Binding this site on a hydrolase from Gammaproteobacteria means matching a chemically mixed surface. Nonpolar and aromatic side chains from strands, helices and loops lie among aspartates, a lysine and exposed backbone groups. A binder has to cover the greasy parts without stripping water from polar groups and leaving them unpartnered. All structures and binding outcomes described here are computed, and none has been measured.

Target sequence: MSNIYLFDWGDTLMVDFLEQQGKMCDWPRVEAVDGARDVLKQLSQHNLIYVATNAADSAEADIRLAFERVGLSPYIAGYFCKANLGIGKGTPAFFHKILDILDVEPQAVIMVGDSYDNDIEPALHAGINAIWFNPKQIRLDAHINVKQISHLSQLYS

Starting minibinder, 87 residues: LVEEHSNFIRFLKRKAVRLEAQHAETKMKRDAAKKGSAEYEALSAEYSNLSLKLSTVRAEIAHTRQPLAEAKAVVRANGGEVDDDNV

This is the structural model for those sequences.
Amino acid sequence: MSNIYLFDWGDTLMVDFLEQQGKMCDWPRVEAVDGARDVLKQLSQHNLIYVATNAADSAEADIRLAFERVGLSPYIAGYFCKANLGIGKGTPAFFHKILDILDVEPQAVIMVGDSYDNDIEPALHAGINAIWFNPKQIRLDAHINVKQISHLSQLYS
Amino acid sequence: LVEEHSNFIRFLKRKAVRLEAQHAETKMKRDAAKKGSAEYEALSAEYSNLSLKLSTVRAEIAHTRQPLAEAKAVVRANGGEVDDDNV
Repeated sequence: MSNIYLFDWGDTLMVDFLEQQGKMCDWPRVEAVDGARDVLKQLSQHNLIYVATNAADSAEADIRLAFERVGLSPYIAGYFCKANLGIGKGTPAFFHKILDILDVEPQAVIMVGDSYDNDIEPALHAGINAIWFNPKQIRLDAHINVKQISHLSQLYS
Repeated sequence: LVEEHSNFIRFLKRKAVRLEAQHAETKMKRDAAKKGSAEYEALSAEYSNLSLKLSTVRAEIAHTRQPLAEAKAVVRANGGEVDDDNV
């Protein structure tokens, strides 16, 4: 069965350099997260891949340009952001909007992101699958049971 | 894989036709409503939503054409036969 993957942008697919200002597409240097190209190439053979981001100052075209700079854009079917959805991440409403736009059942969708509070918890509350990308191995409350990975290659092995 | 991508594009094209009709109808209703009214604002929001759905479907079609072409090339390279009809 084909799935739809939603990936967060910063520190999930592209490195979010803390010292940089302004839109990522305009940074002097941009960099893909380790394993991002390989995972997107592998998953895109049978799945649709979208970016789902809370970026405040980047519109869809800005996000696409950043991914073009690191060679990831051929694997990405589309970009969902506050600018084109009218709502940002942090509540299930963001994901309900994406489900409506894509016209898909929640069980067909998998959210992958590095922020538990912005990516994972709201996705689960919207009824979609979620995988927490946790390379720093941050610990959660013992009562929280969420699938997590420390490297993107774990999504296709 | 050729069949998978071909069927998906056919599905998306049918969906685009339905969305195009809804998009046009909603625009007509919005344009007939009194600007600034609650009805106009609701129809404007619906129109914007349909615009995003339509652009998303069109992007999905465009995005899927390259994997379909690659899948056809693999089948032909292995001696198989594929329909040259583009979806």

Two binder helices face the target in the starting model. From the first, Phe8 rests on target Leu48 and Lys15 reaches target Leu102 and Asp103. Along the second, Asn49, Leu52, Lys53 and Thr56 meet the patch formed by target Asn84, Asp100 and Ile101. Farther on, binder Glu60 hydrogen-bonds to target Tyr50, and binder His63 lies against the target loop of Tyr75, Ile76 and Ala77. Each trial is built on and compared with the current lead, initially this design.

Trial 1 makes Leu52Phe in the second helix, and the variant scores far below the current lead. The leucine sits against target Asn84 and Ile101, whereas with phenylalanine the binder cannot be placed reliably. Both residues are hydrophobic, so the trouble may be the shape of a broad, rigid ring.

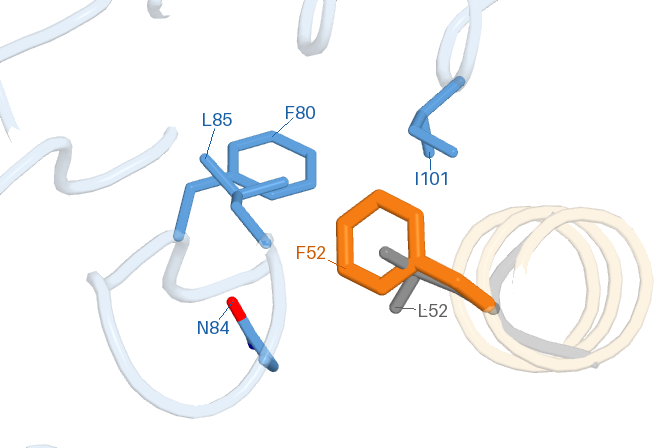
Leu52Phe laid onto the earlier pose near target Phe80, Asn84, Leu85 and Ile101, with the old side chain gray, the new one orange and target residues blue. These views use one predicted model apiece and draw its polar contacts as dashes; some don't hold up in repeat predictions, and the text doesn't count them.

Trial 2, Leu52Ala, is predicted to weaken binding greatly. No dependable pose emerges, so there are no new contacts to inspect. A lone methyl group probably cannot span the space that leucine fills between target Asn84 and Ile101.

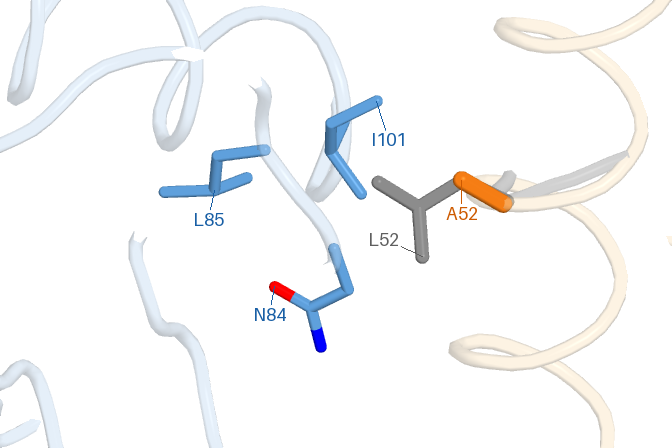
Leu52Ala overlaid on the earlier pose beside target Asn84, Leu85 and Ile101.

With Leu52Tyr in trial 3, the design ranks much lower. A hydroxyl could in principle pair with target Asn84, but the leucine's packing gives way to an uncertain placement. Two larger residues and a smaller one all fare badly, suggesting that leucine's size and branched shape suit this spot. Leu52 stays.

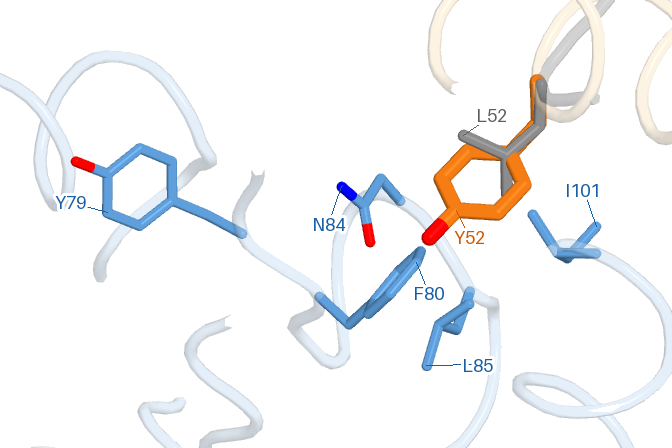
Leu52Tyr on the earlier pose among target Tyr79, Phe80, Asn84, Leu85 and Ile101.

Trial 4 introduces Lys15Glu in the first helix and is expected to reduce affinity sharply. The lysine hydrogen-bonds to the backbone of target Leu102 and lies against Asp103, forming a salt bridge. Glutamate has no comparable donor and would bring negative charge toward the aspartate, which may be why the variant finds no convincing pose. The lysine is kept.

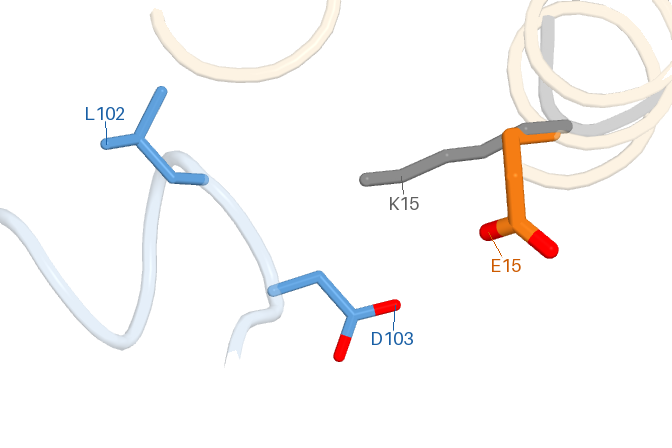
Lys15Glu superimposed on the earlier pose next to target Leu102 and Asp103.

In trial 5, Lys53Glu reverses a charge on the second helix, and the modelled interface deteriorates severely. Lys53 contacts target Asp100 and Ile101 and makes a salt bridge to the former. The variant has no trustworthy pose, plausibly because attraction has become repulsion, and it is dropped.

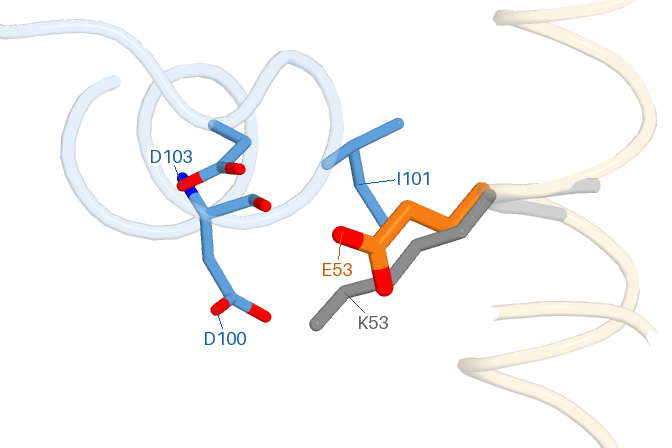
Lys53Glu laid onto the earlier pose by target Asp100, Ile101 and Asp103.

Trial 6, Thr56Tyr, also ranks far lower than the current lead. One helical turn beyond Leu52 and Lys53, the compact threonine touches target Ile101. With tyrosine the binding arrangement is uncertain, perhaps because the ring needs more room than this junction offers. The starting design remains the lead.

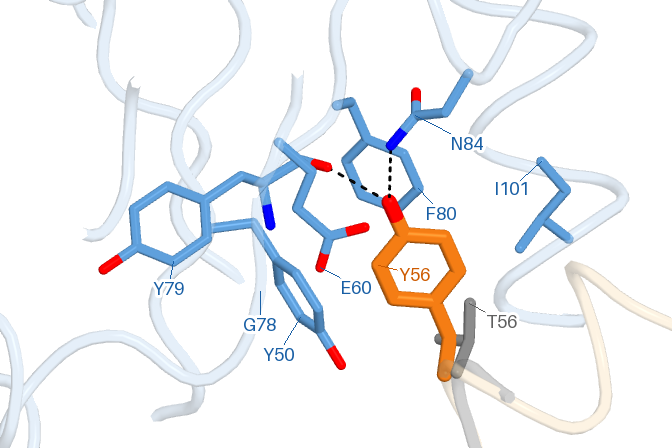
Thr56Tyr with surrounding target residues, including Tyr50, Phe80, Asn84 and Ile101.

Trial 7 makes Thr64Val, farther along the second helix, and is predicted to strengthen binding. Threonine has no persistent partner on the target, while valine packs against target Met1. Exchanging a hydroxyl for a methyl preserves the branched shape and presumably offers methionine a more compatible, nonpolar surface. Val64 enters the current lead.

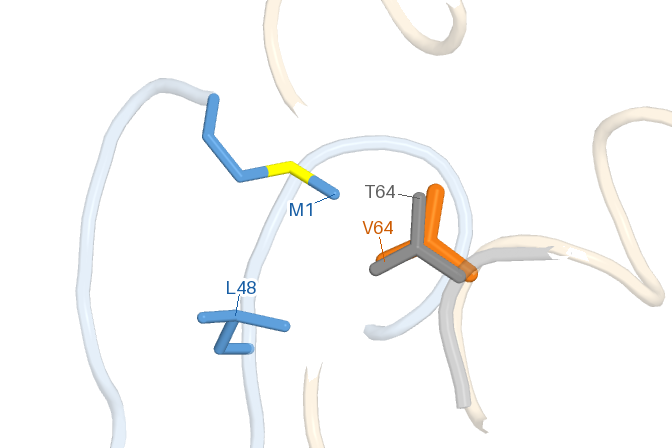
Thr64Val beside target Met1 and Leu48.

His63Phe, in trial 8, scores about level with the current lead. Phenylalanine keeps histidine's contacts with target Tyr75, Ile76 and Ala77 and adds Met1, Ser44 and Leu48. Elsewhere, binder Leu1 meets target His46, binder Thr56 meets target Tyr50, and binder Glu70 hydrogen-bonds to target Gln45. The contacts do not explain why this broader footprint brings no predicted gain. The mutation is not carried forward.

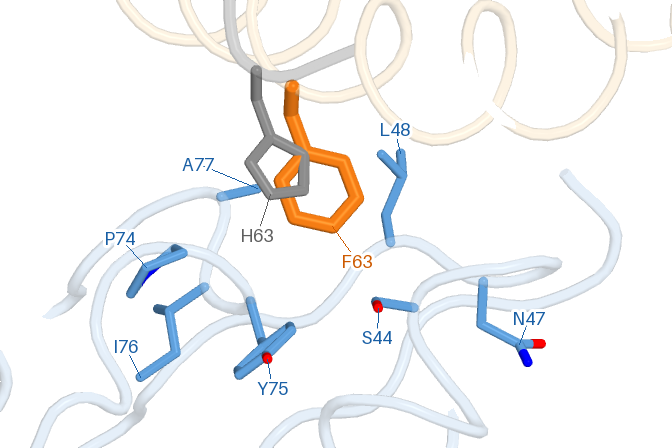
His63Phe amid target Ser44, Asn47, Leu48 and Pro74 through Ala77.

Trial 9 combines Lys15Arg, Lys53Met and Glu60Met, and predicted binding weakens drastically. In the lead, Lys15 bonds to the backbone of target Leu102, Lys53 pairs with target Asp100, and Glu60 touches target Leu48 and Tyr50, hydrogen-bonding to the latter. The variant cannot be positioned with confidence. Arginine retains its positive charge, while the methionines give up charged groups that had partners, a possible cause, although the three effects cannot be separated. None is kept.

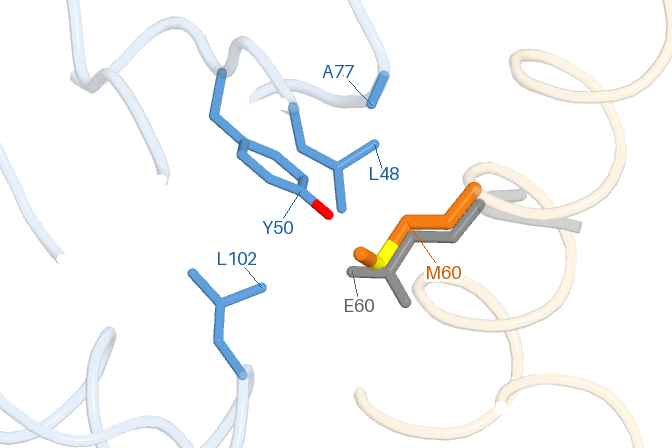
Glu60Met overlaid on the earlier pose near target Leu48, Tyr50, Ala77 and Leu102.

Trial 10 tests Lys53Tyr, which scores far below the current lead. A ring might replace some of the lysine's packing against target Asp100 and Ile101, but it cannot supply the salt bridge, and no reliable pose results. Even a neutral replacement is therefore costly, whether through lost charge or added bulk.

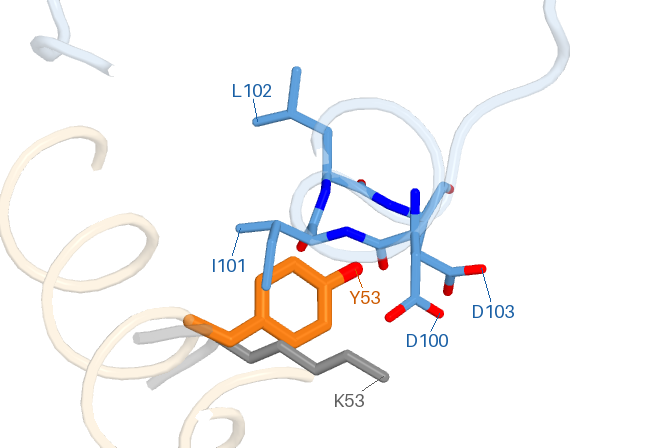
Lys53Tyr on the earlier pose alongside target Asp100, Ile101, Leu102 and Asp103.

Trial 11 repeats Lys53Glu, now with Val64 present, and expected affinity again falls steeply. The lysine's contacts with target Asp100 and Ile101 give way to an unresolved placement. The added packing at target Met1 apparently cannot offset an acid facing Asp100, and Lys53 stays.

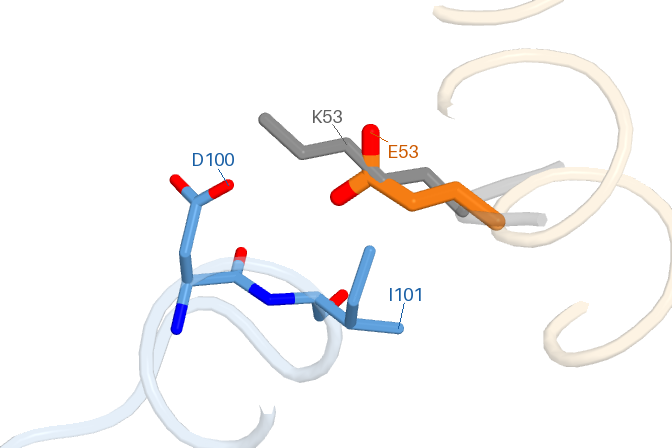
Lys53Glu superimposed on the earlier pose beside target Asp100 and Ile101.

Trial 12 joins His5Val in the first helix to Thr56Ile and Ala59Met in the second, and the modelled interface deteriorates badly. His5 only grazes target Met1 and Gln45, and valine holds no lasting contact. Ile56 keeps target Ile101 and adds Phe80, while Met59 trades alanine's faint touch on target Ala77 for packing against the target's own Glu60. Binder Leu52 gains target Leu85, and binder His63 gains a hydrogen bond to the backbone of target Ile76. However, binder Phe8 loses target Met1, and binder Glu60 loses target Leu48.

Extra bulk in the middle of the helix may shift how the binder sits, which would also fit Thr56Tyr, but no single mutation can be blamed. All three are discarded.

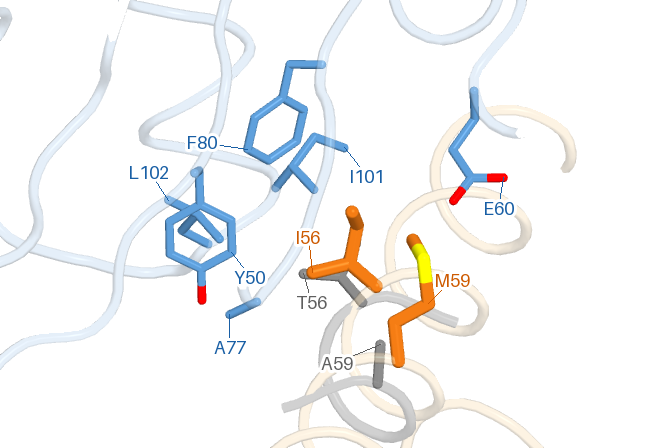
Thr56Ile and Ala59Met with target Tyr50, Glu60, Ala77, Phe80, Ile101 and Leu102.

Ala59Gly, in trial 13, leaves predicted binding essentially unchanged. Alanine merely brushes target Ala77, and glycine makes no consistent contact, so the methyl group seems to contribute little. The current lead retains alanine.

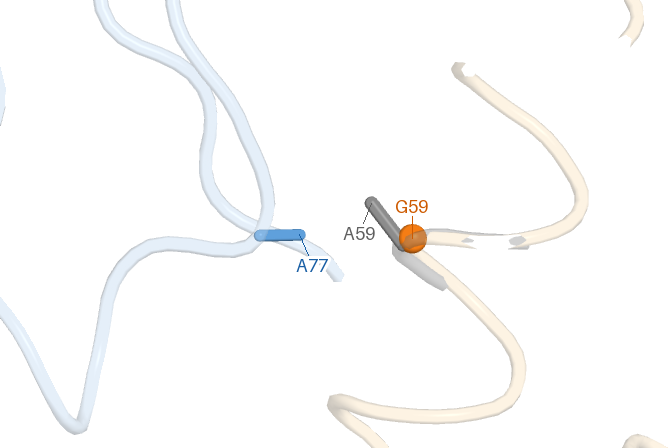
Ala59Gly opposite target Ala77.

Trial 14 places Pro67Arg in the second helix and is expected to enhance affinity. Proline has no stable contact with the target, whereas arginine hydrogen-bonds to the backbone of target Pro74. A long side chain tipped with donors is well suited to reaching a loop carbonyl. Removing proline may also steady the binder helix by restoring a backbone NH, and this trial cannot distinguish the two effects. Arg67 joins Val64 in the current lead.

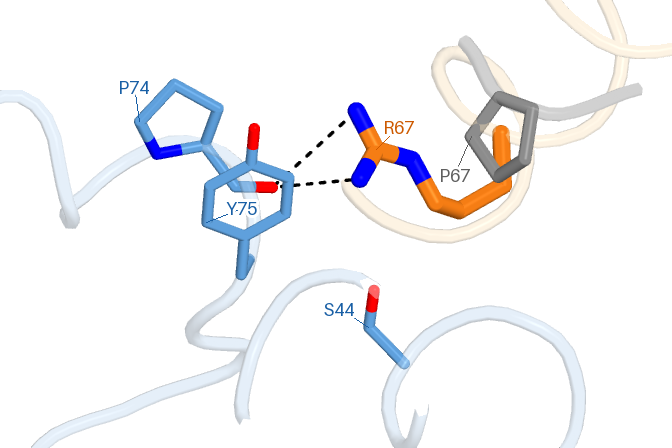
Pro67Arg near target Ser44, Pro74 and Tyr75.

Trial 15 brings together His5Ile, His63Tyr and Gln66Leu, and the variant ranks higher than the current lead. Tyr63 preserves histidine's packing on target Tyr75, Ile76 and Ala77, extends it to Ser44 and Leu48, and hydrogen-bonds to the backbone of target Asn47. Ile5 gives up the contact that histidine makes with target Met1 in the lead. Leu66 just skims target Pro74, where glutamine had no regular partner. Elsewhere, binder Arg67 gains packing against target Met1 and Ser44, and binder Leu52 regains target Asn84, while binder Glu4 loses hydrogen bonds to target His46 and the Met1 backbone.

Since phenylalanine at position 63 adds similar packing without benefit, the tyrosine's hydrogen bond is an attractive explanation. That remains an inference, because tyrosine is never tested alone and the phenylalanine variant lacked Arg67. All three mutations are carried forward.

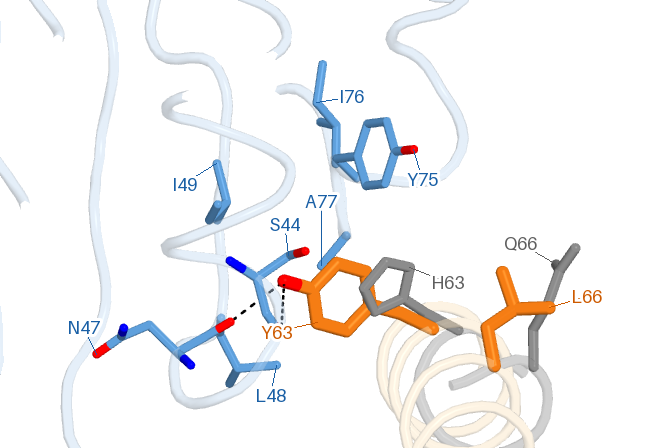
His63Tyr and Gln66Leu with target Ser44, Asn47, Leu48, Ile49 and Tyr75 through Ala77.

Trial 16 applies Asn49Asp, Lys53Asn and Arg67Tyr along the second helix, and the result scores far below the current lead. Beforehand, Asn49 hydrogen-bonds to target Lys97 and Asp100, Lys53 forms its salt bridge with Asp100, and Arg67 engages target Met1, Ser44 and the Pro74 backbone. Afterward there is no credible pose. Aspartate might suit Lys97, but adding an acid while removing a base near Asp100 is probably unfavorable, and tyrosine may not reproduce arginine's reach. The share of each mutation is unknown, and the set is rejected.

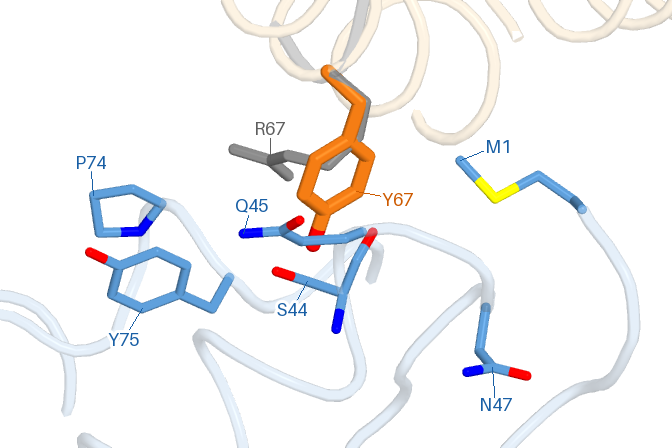
Arg67Tyr laid onto the earlier pose among target Met1, Ser44, Gln45, Asn47, Pro74 and Tyr75.

The best design overall comes from trial 15 and carries His5Ile, His63Tyr, Thr64Val, Gln66Leu and Pro67Arg. It ranks far higher than the starting design, and its interface is predicted with confidence.

Final sequence: LVEEISNFIRFLKRKAVRLEAQHAETKMKRDAAKKGSAEYEALSAEYSNLSLKLSTVRAEIAYVRLRLAEAKAVVRANGGEVDDDNV

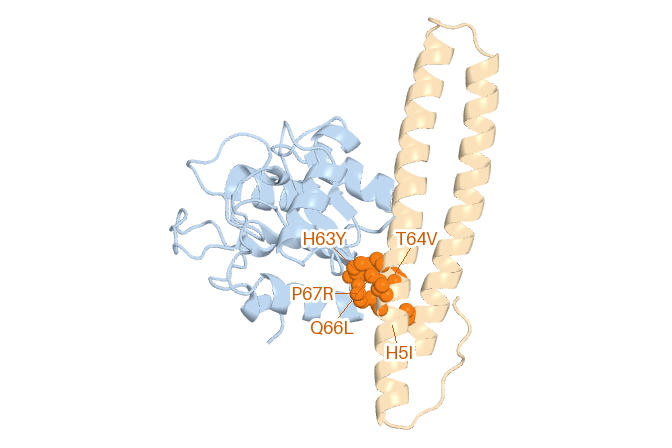
The whole final complex, with the target pale blue, the binder pale orange and side chains that differ from the start shown as orange spheres.

The predictions favor a binder that preserves a close fit around target Asp100 and Ile101. That means leucine at binder position 52, a compact threonine at 56, and lysine at 53 to combine packing with a salt bridge. They also favor a positively charged donor at 15, where lysine bonds to the backbone of target Leu102. Binder Asn49 pairing with target Lys97 and Asp100, binder Glu60 bonding to target Tyr50, and binder Phe8 covering target Met1 and Leu48 complete this framework, though none of these three is tested on its own.

The predicted gains lie mainly farther along the second helix. There the models prefer a small hydrophobic residue at 64 against target Met1 and arginine at 67 reaching the backbone of target Pro74. Tyrosine at 63, supported only together with Ile5 and Leu66, offers both a ring for the target loop and a hydrogen bond to the Asn47 backbone. The predictions disfavor acids at binder positions 15 and 53, tyrosine at 53 or 56, and either an aromatic ring or alanine at 52. They also suggest caution about enlarging 56 and 59 together, since added contacts do not necessarily improve the modelled interface.